Biochemist: This site poses a greasy problem: how does a small, soluble protein cover a helical surface rich in phenylalanine and isoleucine while accommodating the charges around it? The target is an alpha-L-arabinofuranosidase B arabinose-binding domain-containing protein from unclassified Rotaria, possibly just one domain of it.

Target sequence: MAAEESRFTLIFTIFFENIYRSSIYFNKKIYIRSFNETRYLSALILDSAASQTSVTMSQIDRSLFLITNPLDKKSFENDCSAIYISVLTVPGYDTYLRHEKRRIKLGKNDQSILFEQDATFKLLTSKINKDMVVFQSTNIPESYIAIDTDTRAVLMLTHLEEIPLNIDSLDQRFLFILNFNE

Starting minibinder: MLFTEKELEVIKDIYDPVVKLPGFESGQDGLDAMTKYVEENYSEDERKIFKRLAKLFKKAIDIFDALEKEEKQ

Structural biologist: Every structure and binding effect discussed here is computed, not measured. The binder has three helices. Its first and third supply most of the contacts with the target's Phe8, Ile11, Phe12, Phe15 and Phe16, while acidic side chains pair with the target's Arg7 and Lys28. Each candidate is compared with the incumbent, the best design up to that point.

Biochemist: What does Leu8Lys do in the binder's first helix?

Structural biologist: It is expected to hurt. Leu8 rests against the target's Ser23, and with lysine the binder cannot be placed reliably. A long, charged side chain may be awkward here, though there is no dependable structure to confirm that.

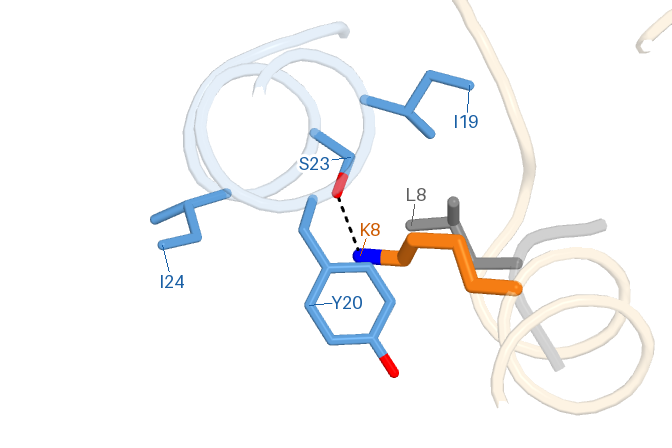
Leu8Lys near target Ile19, Tyr20, Ser23 and Ile24, with the old side chain gray, the new one orange and target residues blue. In every panel, a dashed line is a polar contact in that particular model; the discussion ignores those that don't recur across predictions.

Biochemist: And Phe3Leu + Asp65Asn?

Structural biologist: That pair is expected to hurt badly. Phe3, in the binder's opening loop, covers target Ile19, and Asp65, in the third helix, forms a salt bridge with target Arg7. The swaps remove an aromatic ring and a negative charge, and the binding geometry becomes uncertain. Either could be responsible.

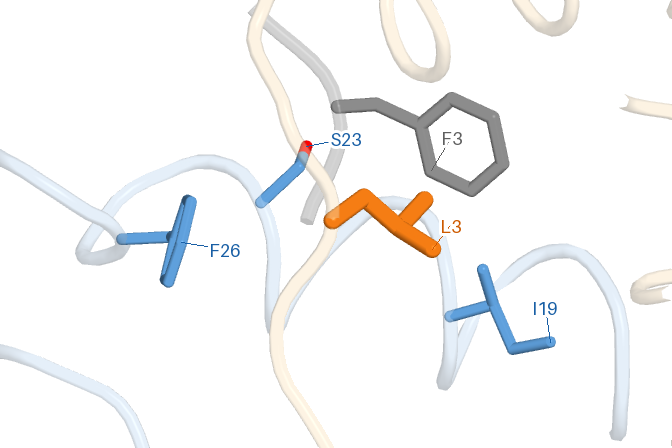
Phe3Leu beside target Ile19, Ser23 and Phe26.

Biochemist: How does Lys12Ser fare in the first helix?

Structural biologist: It should make little difference, so the incumbent stays. Lysine only grazes the target's Phe16 and Tyr20, and serine still brushes Phe16. Binder Ile14 loses its contact with Phe16, apparently at little cost.

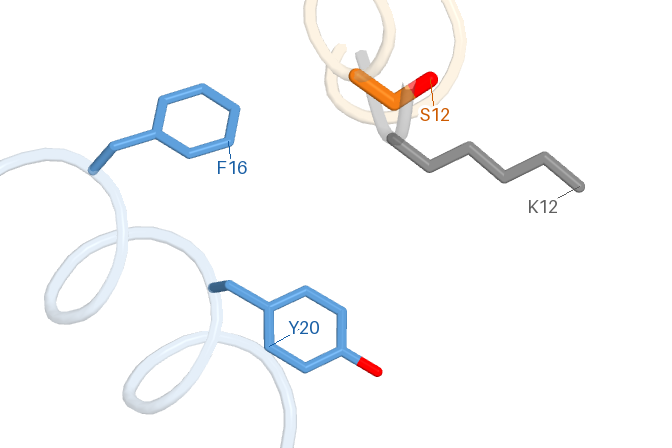
Lys12Ser with target Phe16 and Tyr20.

Biochemist: What about Leu31Met + Glu68Asp?

Structural biologist: No real change is expected, and neither swap is kept. In the second helix, methionine settles against target Phe8, which leucine scarcely reaches. In the third, the shorter aspartate preserves the salt bridge to target Arg7. An added contact need not improve a design.

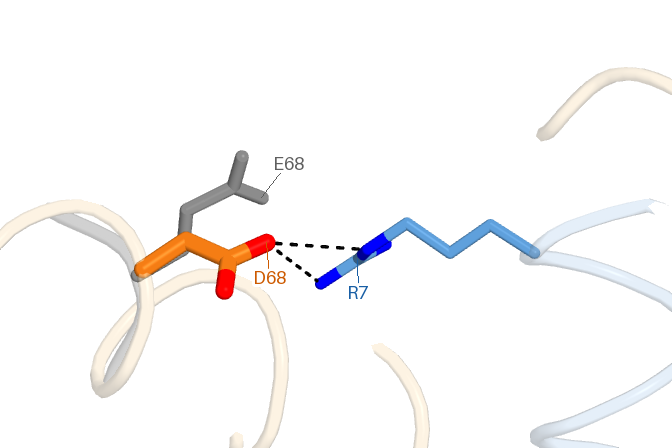
Glu68Asp with target Arg7.

Biochemist: Suppose the third helix gets Phe64Leu.

Structural biologist: Expect that to hurt. The ring of Phe64 lies against the target's Ile11, Ile14 and Cys80, and its backbone takes part in a hydrogen bond with Arg7. With leucine, no trustworthy arrangement emerges. I infer that a smaller hydrophobic group cannot span the same patch.

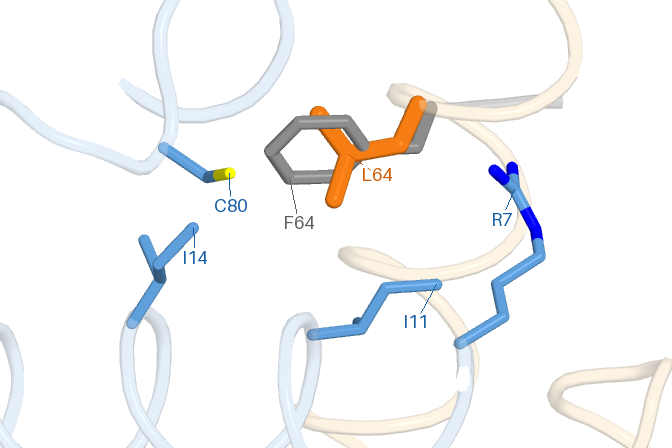
Phe64Leu among target Arg7, Ile11, Ile14 and Cys80.

Biochemist: And Phe57Tyr, in the same helix?

Structural biologist: It is expected to hurt severely. Phe57 nestles among the target's Phe8, Ile11, Phe12 and Phe15, and the tyrosine version has no reliable placement. A hydroxyl needs both room and a hydrogen-bond partner, and this oily cluster probably offers neither.

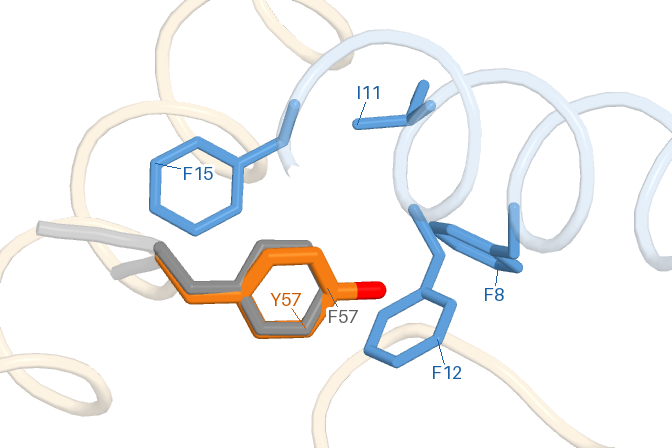
Phe57Tyr amid target Phe8, Ile11, Phe12 and Phe15.

Biochemist: What happens with Leu8Ala + Leu56Gln?

Structural biologist: Together they are expected to help, and this candidate becomes the incumbent. Ala8 meets target Tyr20 instead of Ser23. Gln56, in the third helix, keeps leucine's contact with target Phe15 and adds Phe76.

The binder's opening stretch also shifts: Leu2 gains a backbone hydrogen bond with target Asn69, Thr4 meets Phe26, and Glu5 meets Ser23. Meanwhile, binder Met1, Ile14 and Ala60 let go of target Ile19, Phe16 and Phe15, respectively. Alanine may let the first helix settle differently, but neither swap can take sole credit.

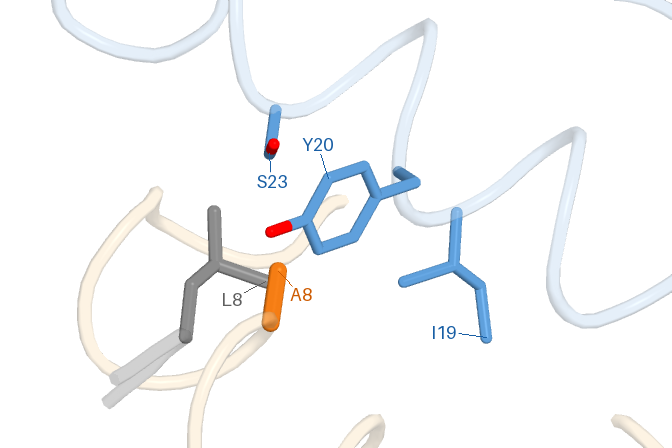
Leu8Ala near target Ile19, Tyr20 and Ser23.

Biochemist: From there, what does Gln56Met + Phe57Tyr give?

Structural biologist: The combination is expected to hurt. Met56 keeps target Phe15 but trades Phe76 for Asn78 and Cys80. Tyr57 stays in the hydrophobic cluster yet loses Phe8. Binder Phe24 also leaves Phe8, and binder Lys59 no longer lies against target Glu77. That fits tyrosine's earlier trouble, although methionine's share is unknown.

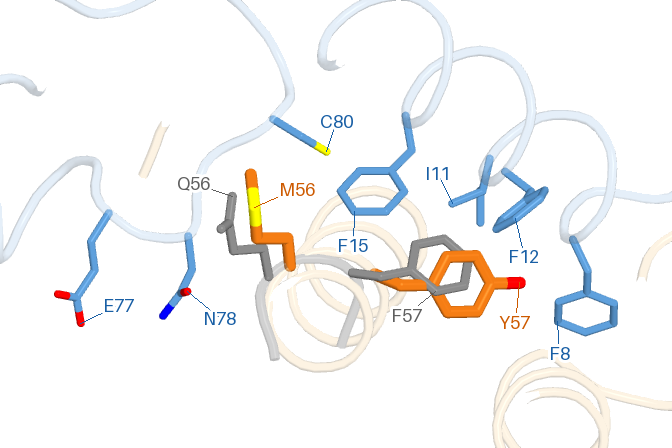
Gln56Met + Phe57Tyr with target Phe8, Ile11, Phe12, Phe15, Glu77, Asn78 and Cys80.

Biochemist: What about Met1Arg, at the binder's very tip?

Structural biologist: That is also expected to hurt. In the incumbent, Met1 lies along the target's Asn69, Pro70 and Lys73, whereas arginine only skims Asn69. The snug contact between binder Lys59 and target Glu77 goes too. Replacing a flexible, nonpolar chain with a positive charge near Lys73 plausibly drives the tip away.

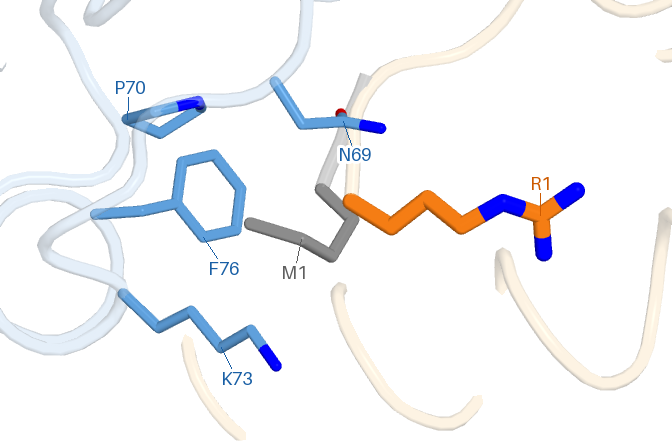
Met1Arg near target Asn69, Pro70, Lys73 and Phe76.

Biochemist: And Gln56His alone?

Structural biologist: Histidine is expected to hurt, so glutamine remains. Both touch the target's Phe15 and Phe76, and the contacts do not explain the difference.

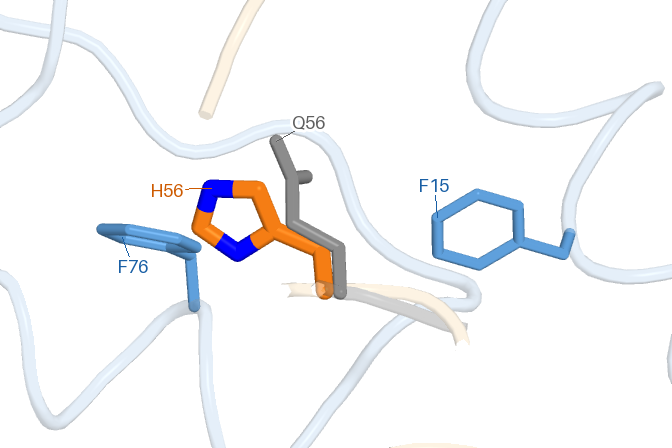
Gln56His with target Phe15 and Phe76.

Biochemist: How does Leu53Phe do, a turn earlier in that helix?

Structural biologist: This swap is expected to help and is carried forward. Leucine touches the target's Phe15 and Phe16, while phenylalanine reaches Phe12, Phe15 and Ile19. The broader ring probably fills this hydrophobic space more completely.

Other contacts adjust as well. Binder Ala8 meets target Phe16 as binder Tyr15 leaves it, binder Ile11 moves from target Ile19 to Phe12, and binder Met34 gives up Phe12. Binder Leu2 gains target Pro70.

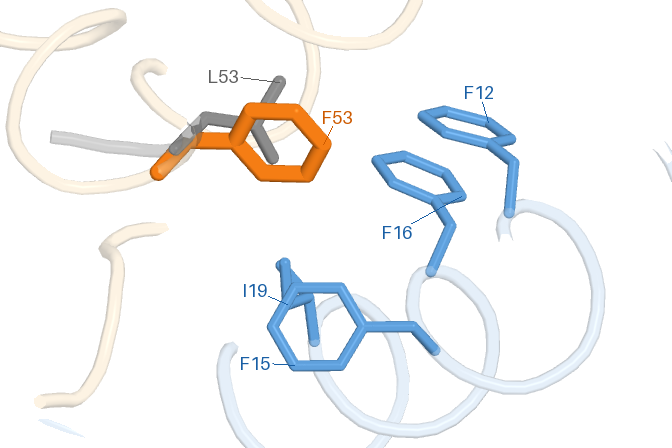
Leu53Phe among target Phe12, Phe15, Phe16 and Ile19.

Biochemist: What comes of Glu5Lys + Lys59Thr?

Structural biologist: The pair is expected to help, giving a new incumbent. In the first helix, Glu5 touches target Ser23 and forms a salt bridge with Lys28, whereas Lys5 makes only glancing contact with Tyr20 and Ser23. In the third, Thr59 gives up lysine's salt bridge with target Glu77 and leans on Phe76.

Exposed salt bridges often contribute little because water competes for the charges, so the threonine contact may be worth more. That is an inference, and the swaps' separate effects are unknown.

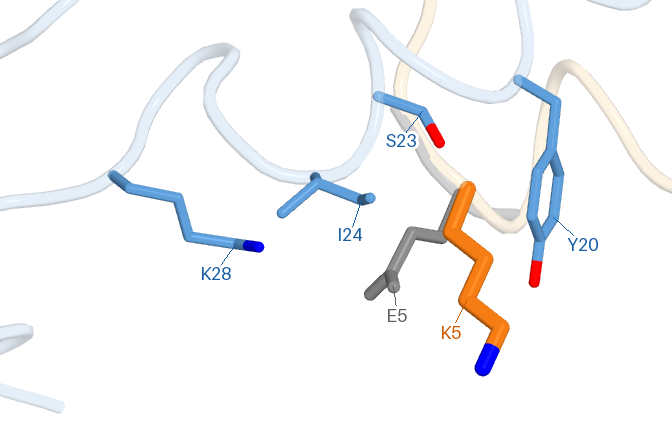
Glu5Lys near target Tyr20, Ser23, Ile24 and Lys28.

Biochemist: Back in the first helix, what about Ala8Val + Tyr15Phe?

Structural biologist: They are expected to hurt. Val8 adds the target's Ile19 and Tyr20 to alanine's contact with Phe16, and Phe15 of the binder retains tyrosine's partners, target Phe8 and Phe12. Across the interface, binder Ile61 loses target Ile11. Valine is bulkier and less suited to a helix, so it may disturb the fit, but the missing hydroxyl could also matter.

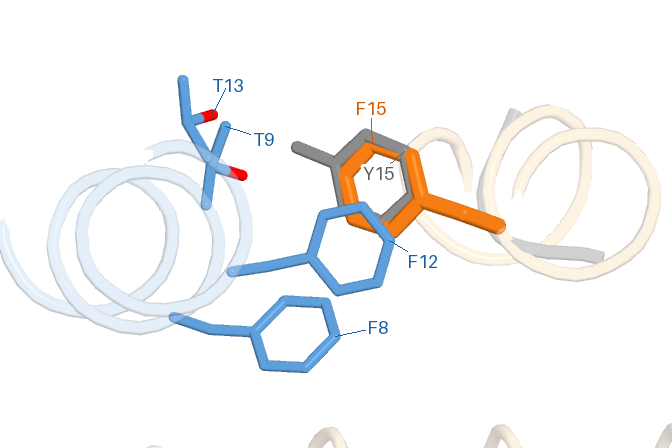
Tyr15Phe with target Phe8, Thr9, Phe12 and Thr13.

Biochemist: And Phe3Ile + Val18Pro?

Structural biologist: These are expected to hurt a great deal. Phe3 covers target Ile19, and Val18, in the first helix, touches target Phe8. After the swaps, the model cannot settle on how the proteins meet. Proline lacks the backbone hydrogen that a helix uses, so it may distort this one. Losing the ring at position 3 is another possible cause.

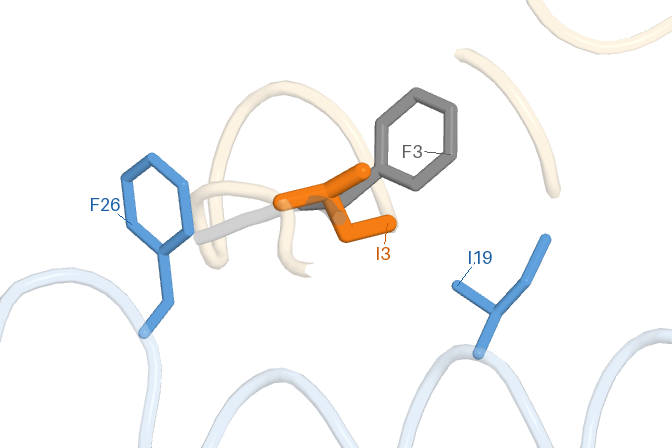
Phe3Ile beside target Ile19 and Phe26.

Biochemist: What does Phe57Leu do?

Structural biologist: It is expected to hurt sharply. Leucine still touches the target's Phe8, Ile11, Phe12 and Phe15, but contacts elsewhere shift. Binder Ala8 moves from target Phe16 to Tyr20, binder Tyr15 leaves Phe8 and hydrogen-bonds to Thr13, Met34 regains Phe12, and Leu2 loses Pro70. Given the tyrosine result, this pocket seems to need phenylalanine's particular shape as well as its nonpolar character.

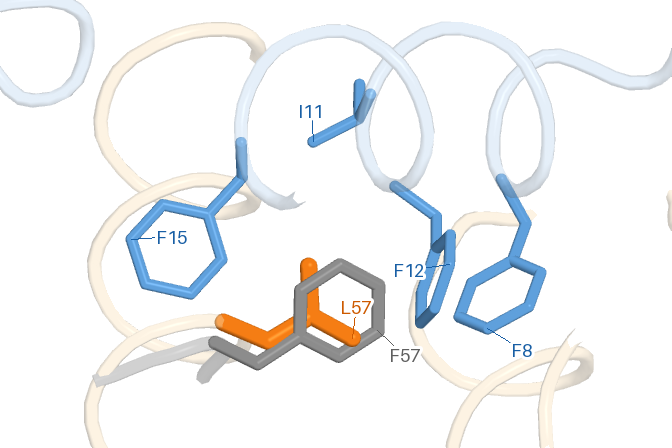
Phe57Leu amid target Phe8, Ile11, Phe12 and Phe15.

Biochemist: And Phe57Pro + Phe64Tyr?

Structural biologist: Expect them to hurt heavily. No dependable complex is predicted. Proline removes the ring from the target's aromatic cluster and may kink the third helix, while tyrosine brings a hydroxyl toward target Ile11, Ile14 and Cys80. Since the other swaps at position 57 also fare poorly, this says little about Tyr64 alone.

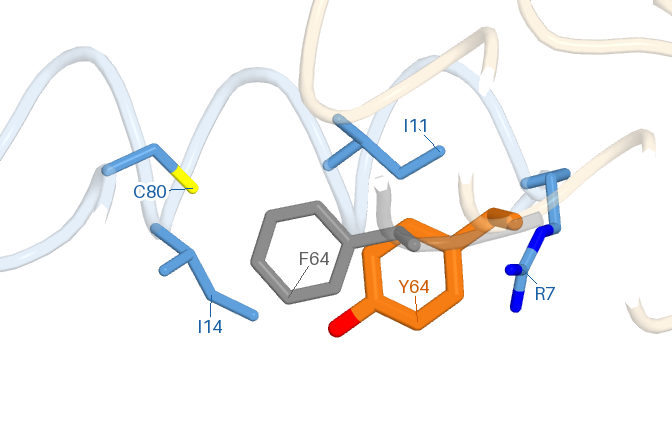
Phe64Tyr, laid onto the earlier design's pose, with target Arg7, Ile11, Ile14 and Cys80.

Biochemist: How does the opening loop take Leu2Met + Phe3Trp?

Structural biologist: This candidate is expected to hurt. Met2 keeps target Phe26 and the backbone hydrogen bond with Asn69, leaves Pro70, and reaches Ser22, Tyr25, Ile67 and Ile85. Trp3 holds on to Ile19 and adds backbone hydrogen bonds with Ser22 and Ser23. The interface looks richer, so the contacts alone do not account for the result.

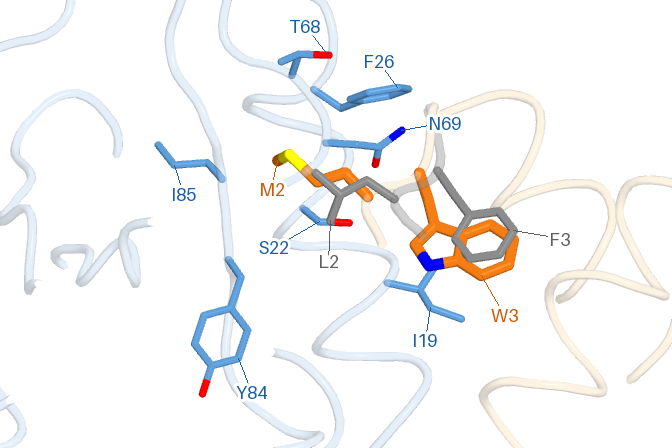
Leu2Met + Phe3Trp with target Ile19, Ser22, Phe26, Thr68, Asn69, Tyr84 and Ile85.

Biochemist: What about Pro22Ala + Ile61Val?

Structural biologist: They are expected to hurt considerably. Position 22, in a binder loop, makes no lasting target contact with either side chain. In the third helix, the shorter Val61 hardly reaches target Ile11, which isoleucine covers. Binder Met1, Leu2 and Val18 also lose target Asn69, Pro70 and Phe8, respectively. Looser packing, a floppier loop or both could explain it.

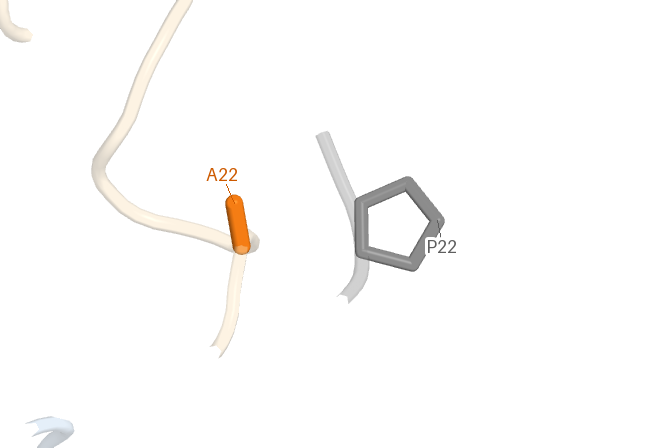
Pro22Ala, with no target residue close enough to be drawn.

Biochemist: Which design comes out best overall?

Structural biologist: The one carrying Glu5Lys + Leu8Ala + Leu53Phe + Leu56Gln + Lys59Thr. It is predicted to bind far better than the start, and its interface is modelled with confidence.

Final minibinder: MLFTKKEAEVIKDIYDPVVKLPGFESGQDGLDAMTKYVEENYSEDERKIFKRFAKQFKTAIDIFDALEKEEKQ

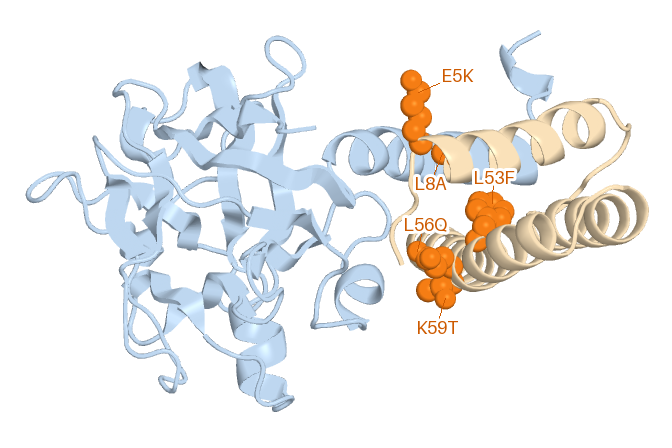
The whole final complex, with the target pale blue, the binder pale orange and side chains that differ from the start as orange spheres.

Biochemist: So what does this target want from a binder?

Structural biologist: The predictions favor phenylalanines at binder positions 53, 57 and 64, covering the target's hydrophobic stretch from Phe8 to Ile19. Position 57 looks especially strict. At the binder's tip, they favor keeping Met1 against the target loop around Pro70.

With less certainty, because the evidence comes partly or wholly from paired swaps, they favor a small Ala8, Gln56 and Thr59 beside target Phe76, Ile61 against target Ile11, and Leu2 and Phe3 in the opening loop. Binder Asp65 and Glu68 pair with target Arg7, and aspartate appears tolerable at 68. The salt bridges to target Lys28 and Glu77 seem dispensable.

The predictions argue against shrinking Phe57 or Phe64, adding a hydroxyl at 57, placing positive charge at 1 or 8, and probably putting proline into the contacting helices. Above all, they favor side chains that fit the hydrophobic surface closely, since extra contacts alone do not reliably help.